Recognizing an aromatic sheet on a phage zinc ribbon protein

A β-sheet with exposed aromatic rings offers a binder plenty of nonpolar surface, but charged groups lie among the rings, and covering one kind of surface means accommodating the other. This is the problem posed by a zinc ribbon binding domain protein from an unclassified Bastillevirinae phage. All structures here are predicted, and the rankings are computed from their interfaces rather than measured.

Target sequence: MDMEYYRTKMIECGYIAAEGSPIKCFHCNSKNMEKYNKYYDSAWGLVIFSVRCKDCQKDILTRFYGDWYVLREYKNNVSFTKV

Starting binder, a helical miniprotein of 93 residues: QNFFFQILFYVMDNLDALREFLKILKEILKEAKKELEKSGGGGEDEKRRKELIKLTDDAIKKIDDALKNSPDNKFILIAVAVIAILVLEKINQ

Folding the sequences together gives this model.
């Protein structure tokens, strides 16, 4: 189904920026978020990390090196590319 | 659009599929290395080619190490898959 529709709504509501950066938790509206599951590589730097809300402990997204990310609420884990 | 990232996102929640995807990426990296080794050039082309070969070898080693030492660690397997895909993207730039 419509991952682009879901992404568009998340941007319109101010939960993520157009490029995929998290702004606030769509579960509780908290801006209190943290990165976790960081993986560093000597050649590529920070390869992958996840973002979760510190107030409600729910996942927001997982971001990969470059322009890739996955919104955690979508069961299929569909990717987005940066515009 | 990156075809390999689409496959990764499809398989990333299934350990068996993820391990098989890593084995496929390893074989693709081996073929890419062969193509890099037969490409010619001097100066900056030679420097880039040598860097890409090193990145390719490092990615192959990371796949081997992950499958041997961390076969049940989905997080590590996904991270190594991302590294392999990034190397393939850099080769094709």
């Amino acid at each position: 189904m419509d991952m682009e529709y879901y992404r568009t709504k998340m941007i319109e509501c101010g939960y993520i920026a157009a490029e995929g950066s998290p702004i606030k938790c769509f579960h509780c509206n908290s801006k209190n978020m943290e990165k976790y599951n960081k993986y560093y590589d000597s050649a590529w730097g920070l390869v992958i990390f996840s973002v979760r809300c510190k107030d409600c402990q729910k996942d927001i997204l997982t971001r990969f090196y470059g322009d890739w990310y996955v919104l955690r609420e979508y069961k299929n884990n569909v990717s987005f590319t940066k515009v | 659009q990156n075809f390999f990232f689409q496959i990764l996102f499809y398989v990333m929640d299934n350990l068996d599929a993820l391990r098989e995807f890593l084995k496929i990426l390893k074989e693709i990296l081996k073929e890419a290395k062969k193509e890099l080794e037969k490409s010619g050039g001097g100066g900056e082309d030679e420097k880039r080619r040598k860097e890409l070969i090193k990145l390719t070898d490092d990615a192959i080693k990371k796949i081997d190490d992950a499958l041997k030492n961390s076969p049940d660690n989905k997080f590590i397997l996904i991270a190594v898959a991302v590294i392999a895909i990034l190397v393939l993207e850099k080769i094709n730039q």

The binder's first helix lies against target Phe64, Trp68 and Val70, while its fourth runs across target Tyr39, Trp44, Val47 and Ile48. Each candidate is made from the current lead, initially this design, and compared with it.

The first change, F75Y, adds a hydroxyl to a fourth-helix ring that rests on target Asn37, Lys38 and Tyr39. The candidate ranks about the same and is not kept. The tyrosine lies against target Asn37 and Ile48, apparently an even exchange.

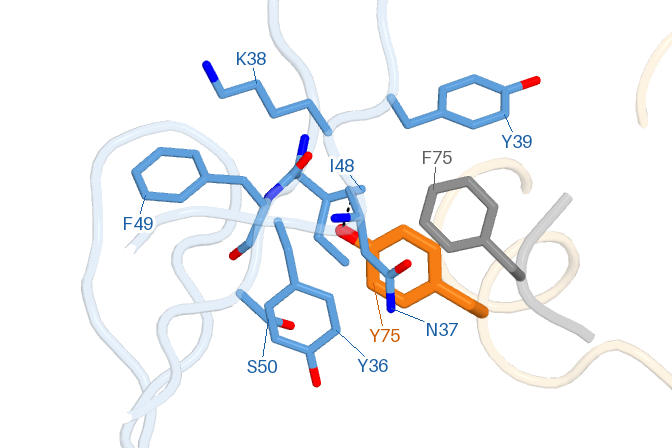
F75Y near target Asn37, Tyr39 and Ile48, with the old side chain gray, the new one orange and target residues blue. Dashes in these pictures mark polar contacts in a single prediction; the discussion ignores those that don't recur across predictions.

V87G removes a side chain, farther along that helix, that touches target Trp44. The ranking holds level, and valine stays. Glycine only grazes the indole, so this contact seems to contribute little.

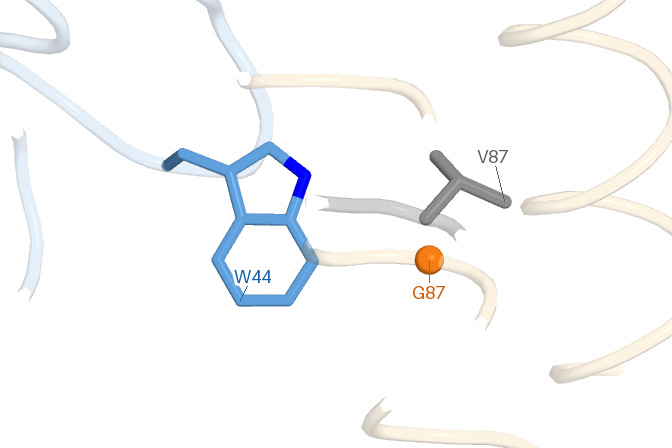
V87G beside target Trp44.

K62A takes away the third-helix lysine that forms a salt bridge with target Asp41. This candidate ranks worse, with no reliable pose predicted. Alanine cannot pair with a carboxylate, and the ion pair probably helps hold the binder in register.

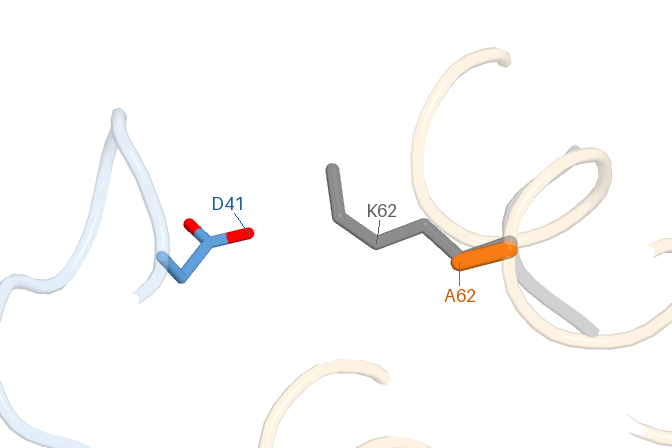
K62A opposite target Asp41.

F5R replaces a first-helix ring lying on target Phe64 and Trp68. It ranks better and becomes the current lead. Arginine keeps the contact with target Trp68, which binder Leu8 now also reaches. A flat, cationic guanidinium suits an electron-rich indole and tolerates water, which may explain the gain.

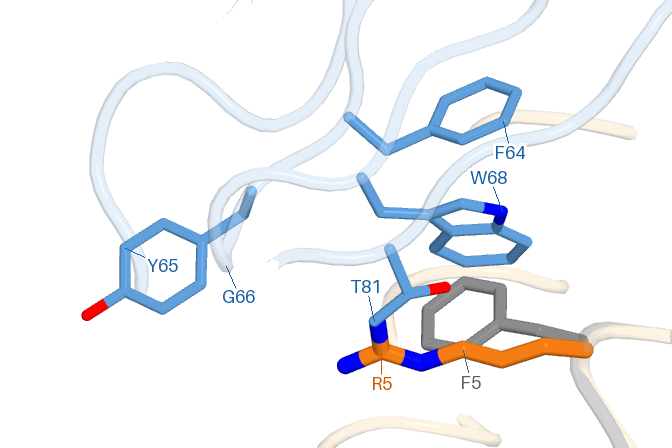
F5R near target Phe64 and Trp68.

The next candidate combines L8K, D13A, F75L and A79I. In the lead, Leu8 touches target Trp68, Asp13 brushes target Arg72 and Asn77, Phe75 covers target Asn37, Tyr39 and Ile48, and Ala79 meets target Tyr39. The combination ranks far worse and lacks a dependable pose. Added charge at 8 or crowding at 79 could be responsible, but neither is tested alone.

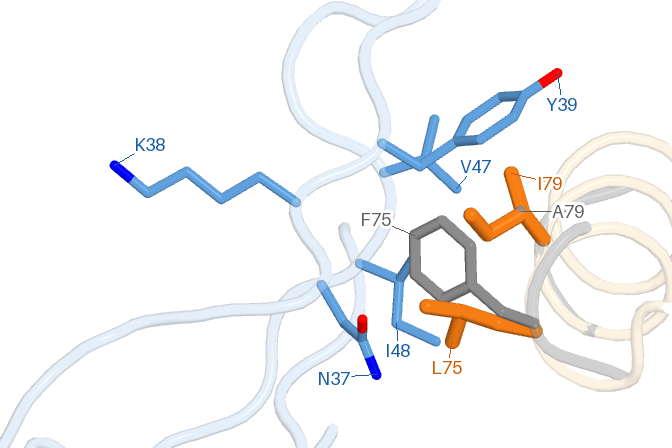
F75L and A79I near target Asn37, Tyr39 and Ile48, laid onto the lead's pose.

F9N shrinks a first-helix residue that contacts target Val70, Asn77 and Ser79. It ranks no differently and is set aside. Asparagine still touches target Val70 and Ser79 and hydrogen-bonds to target Trp68, while binder Lys74 comes near the like charge of target Arg72. Gains and losses may cancel.

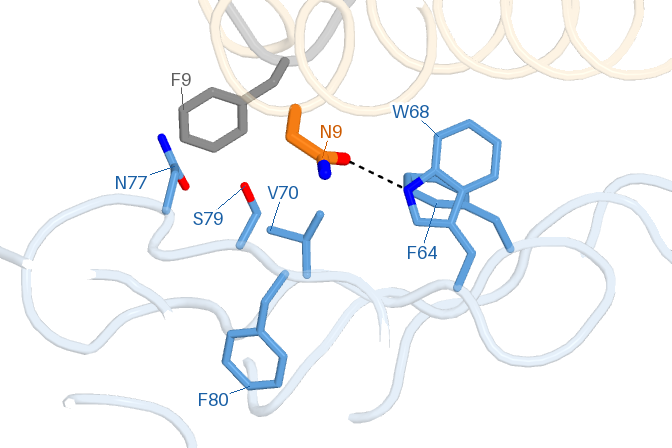
F9N among target Trp68, Val70 and Ser79.

R5V, L86Y and K90W alter the arginine on target Trp68, a leucine on target Trp44 and Tyr65, and a lysine just reaching target Trp44. Together they rank worse. The pose shifts: Tyr86 adds target Trp68 and a hydrogen bond to the backbone of target Tyr65, Trp90 lies on target Trp44, and Val5 stays on target Trp68, which Leu8 leaves. The new contacts may not repay the displacement or the lost arginine.

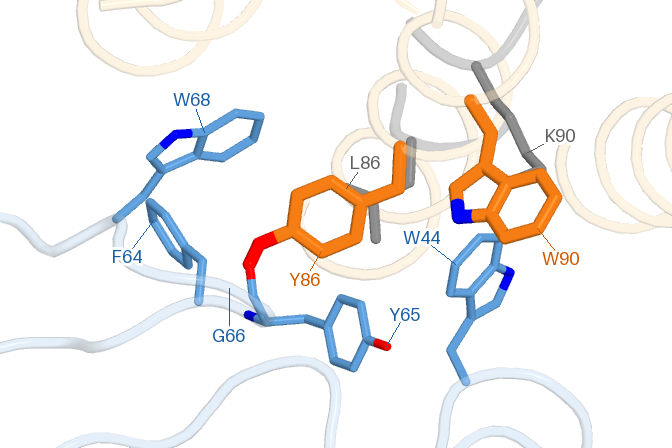
L86Y and K90W near target Trp44, Tyr65 and Trp68.

F9N and F75Y return, joined by L55F and L86A. Phe9 and Phe75 start on their patches around target Val70 and Asn37, third-helix Leu55 skims target Ala43 and Trp44, and Leu86 touches target Trp44 and Tyr65. This candidate ranks better, and all four changes enter the current lead. Phe55 settles against target Trp44, Ala86 retains the leucine's partners, and binder Val82 reaches target Tyr65. Asn9 touches target Val70, and Tyr75 target Asn37 and Ile48. Since F9N and F75Y were each neutral earlier, a closer fit around target Trp44 is a plausible cause, though unproven.

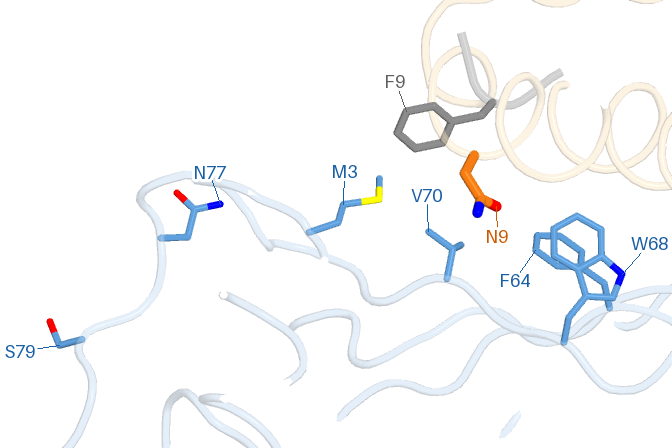
F9N near target Trp68 and Val70.

L8Y, M12G, Y75A and A86P affect both main helices. Leu8 contacts target Trp68, Met12 target Thr62, Phe64 and Val70, Tyr75 target Asn37 and Ile48, and Ala86 target Trp44 and Tyr65. The result ranks far worse, and its placement is uncertain. Two large contact residues are stripped away, and glycine and proline both tend to destabilize helices, so several causes are possible.

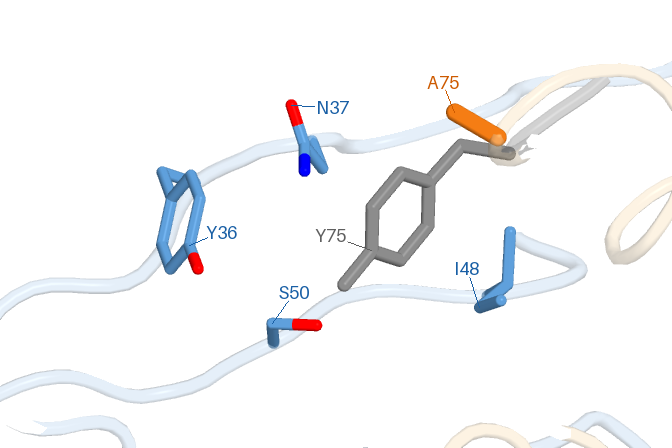
Y75A near target Asn37 and Ile48, superimposed on the lead's pose.

K62T, Y75W and A79E replace the partner of target Asp41, the ring on target Asn37 and Ile48, and the methyl against target Tyr39. This set also ranks far worse, without a trustworthy pose. Losing the lysine was harmful alone, and a carboxylate against target Tyr39 may add a desolvation cost.

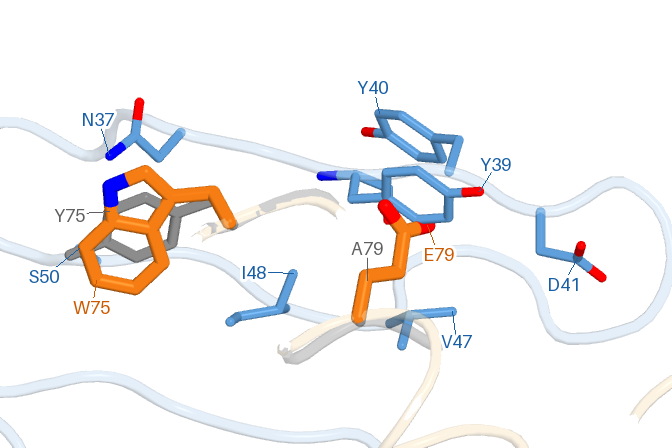
Y75W and A79E near target Asn37, Tyr39 and Asp41, placed on the lead's pose.

L8Y comes next with A86G and K90I, changing the leucine on target Trp68, the alanine on target Trp44 and Tyr65, and the lysine on target Trp44. The candidate ranks far worse, and no clear binding mode emerges. Tyrosine may be too bulky at 8, or glycine may loosen the fourth helix.

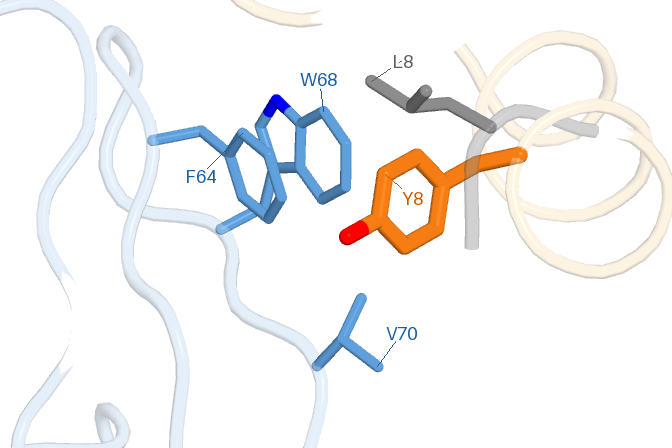
L8Y near target Phe64, Trp68 and Val70.

Y10N changes a first-helix residue with no consistent target contact. It ranks level with the lead, which is retained. Asparagine makes no lasting contact either, as expected for a peripheral position.

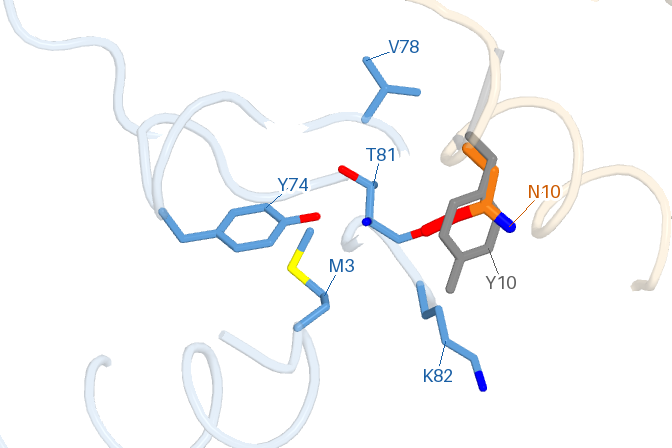
Y10N with target Met3 and Tyr74.

R5K, K62Y and I83T exchange the arginine on target Trp68, the lysine paired with target Asp41, and an isoleucine set among target Asp41, Trp44 and Val47. They rank far worse and leave the pose unresolved. The missing salt bridge is again a suspect, as is the smaller, more polar threonine.

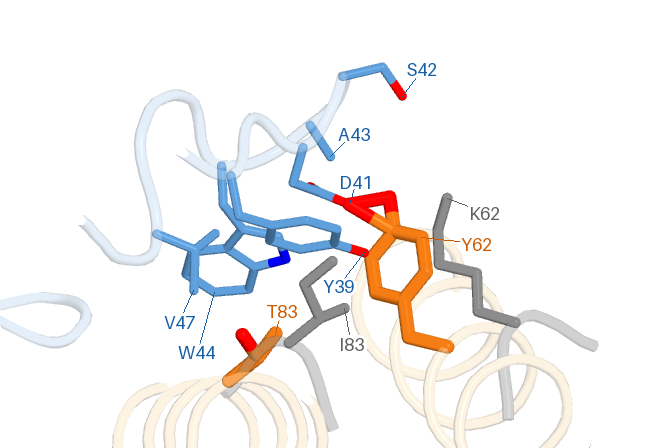
I83T and K62Y near target Asp41, Trp44 and Val47.

I76V trims a fourth-helix residue touching target Tyr39. The ranking is essentially unchanged, and isoleucine remains. Valine reaches the same ring, so the extra carbon appears dispensable.

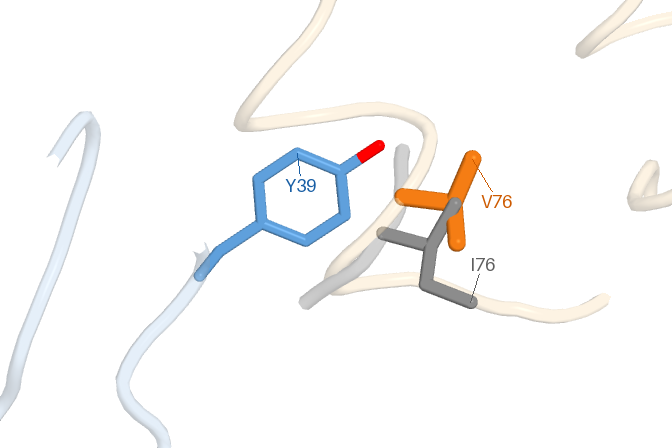
I76V beside target Tyr39.

R5M, L8K, D13N and Y75I replace two residues on target Trp68, the loop aspartate that by now pairs with target Arg72, and the tyrosine on target Asn37 and Ile48. This candidate ranks far worse, with no settled pose. An ion pair, the arginine and nonpolar packing are lost together, so the cost cannot be apportioned.

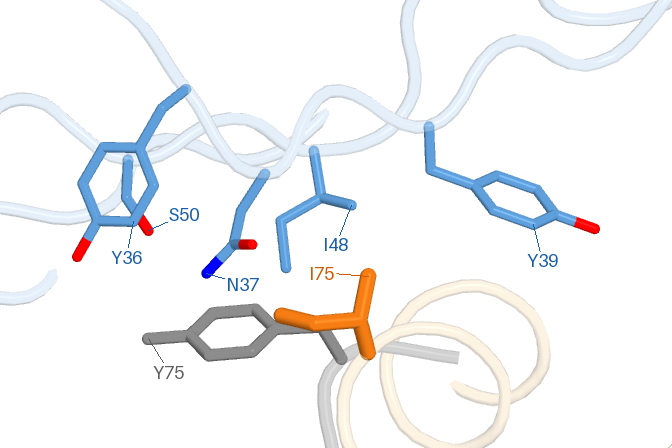
Y75I near target Asn37 and Ile48.

L8M, M12F and E51K change the leucine on target Trp68, the methionine on target Thr62, Phe64 and Val70, and a third-helix glutamate with no regular target contact. The candidate ranks far better, and all three pass into the current lead. Met8 spans target Phe64, Trp68 and Val70, while Phe12 keeps the methionine's partners and adds target Arg72. Binder Tyr75 gains a hydrogen bond to that arginine, Val82 reaches target Trp68, and Asn9 moves from target Val70 to Met3. A flexible chain beside a broad ring probably fills this patch more completely. Lys51 stays clear of the target, but its share cannot be separated.

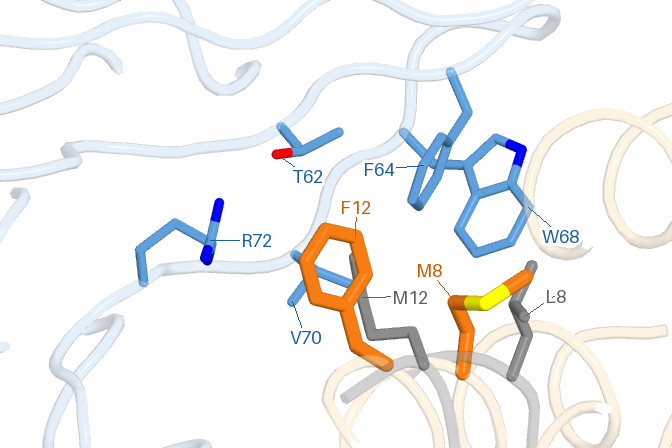
M12F and L8M against target Thr62, Phe64, Trp68, Val70 and Arg72.

R5E reverses the charge of the residue on target Trp68. It ranks far worse, although glutamate still touches the indole and forms a salt bridge with target Arg7. A carboxylate is probably a poor neighbor for the electron-rich ring, and an exposed ion pair may offer little compensation.

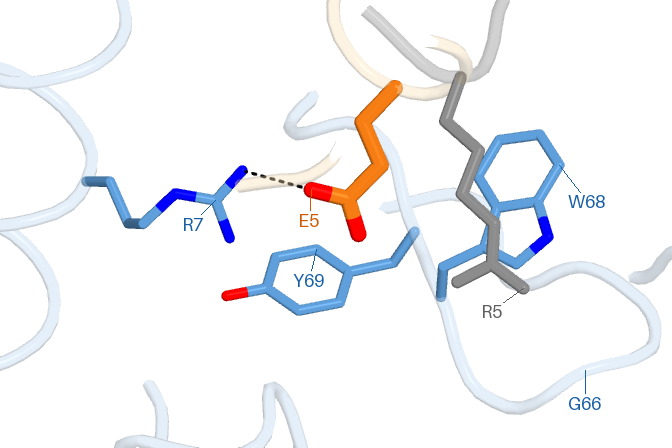
R5E near target Arg7 and Trp68.

F12K, D13A and A79Q replace the ring on target Thr62, Phe64, Val70 and Arg72, the aspartate paired with that arginine, and the alanine on target Tyr39. The trio ranks far worse and yields no credible pose. Lysine would bring a positive charge toward target Arg72 just as its acidic partner disappears, and glutamine may crowd target Tyr39.

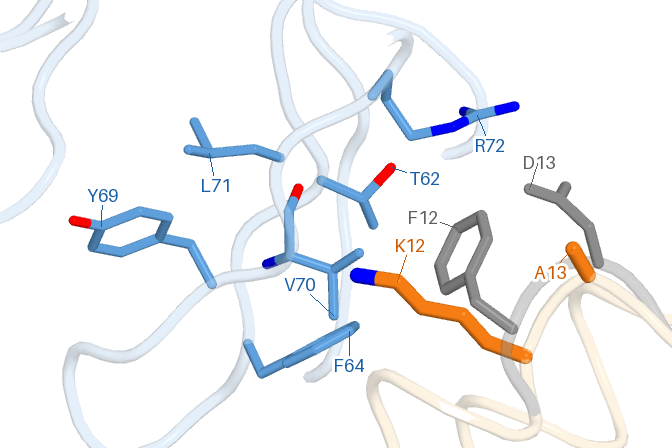
F12K and D13A near target Phe64, Val70 and Arg72, overlaid on the lead's pose.

The best design overall carries F5R, L8M, F9N, M12F, E51K, L55F, F75Y and L86A. It ranks far better than the start and has a confidently predicted interface.

Final sequence: QNFFRQIMNYVFDNLDALREFLKILKEILKEAKKELEKSGGGGEDEKRRKKLIKFTDDAIKKIDDALKNSPDNKYILIAVAVIAIAVLEKINQ

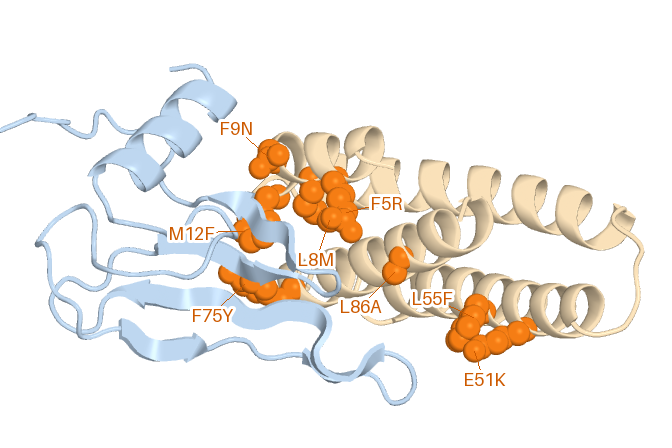
The final complex, with the target pale blue, the binder pale orange and side chains that differ from the start as orange spheres.

The predictions favor a binder that covers this sheet with fitted nonpolar side chains and places specific charges around them. The best-supported choices, each tested alone, are arginine at 5 against target Trp68 and lysine at 62 opposite target Asp41. Evidence from combined changes favors methionine at 8 and phenylalanine at 12 over target Phe64 and Val70, aspartate at 13 beside target Arg72, and phenylalanine at 55 with alanine at 86 around target Trp44. Along the fourth helix, the favored models keep phenylalanine or tyrosine at 75, alanine at 79, and aliphatic residues at 78, 82 and 83. Positions 9, 10, 76 and 87 tolerate the smaller residues tried.

The predictions argue against an acid at 5 or losing the lysine at 62. Less directly, they disfavor lysine at 8 or 12, tyrosine at 8, larger residues at 79, and glycine or proline at 86. A new hydrogen bond or salt bridge does not by itself promise stronger predicted binding, since its value seems to depend on the packing and charge given up to make it.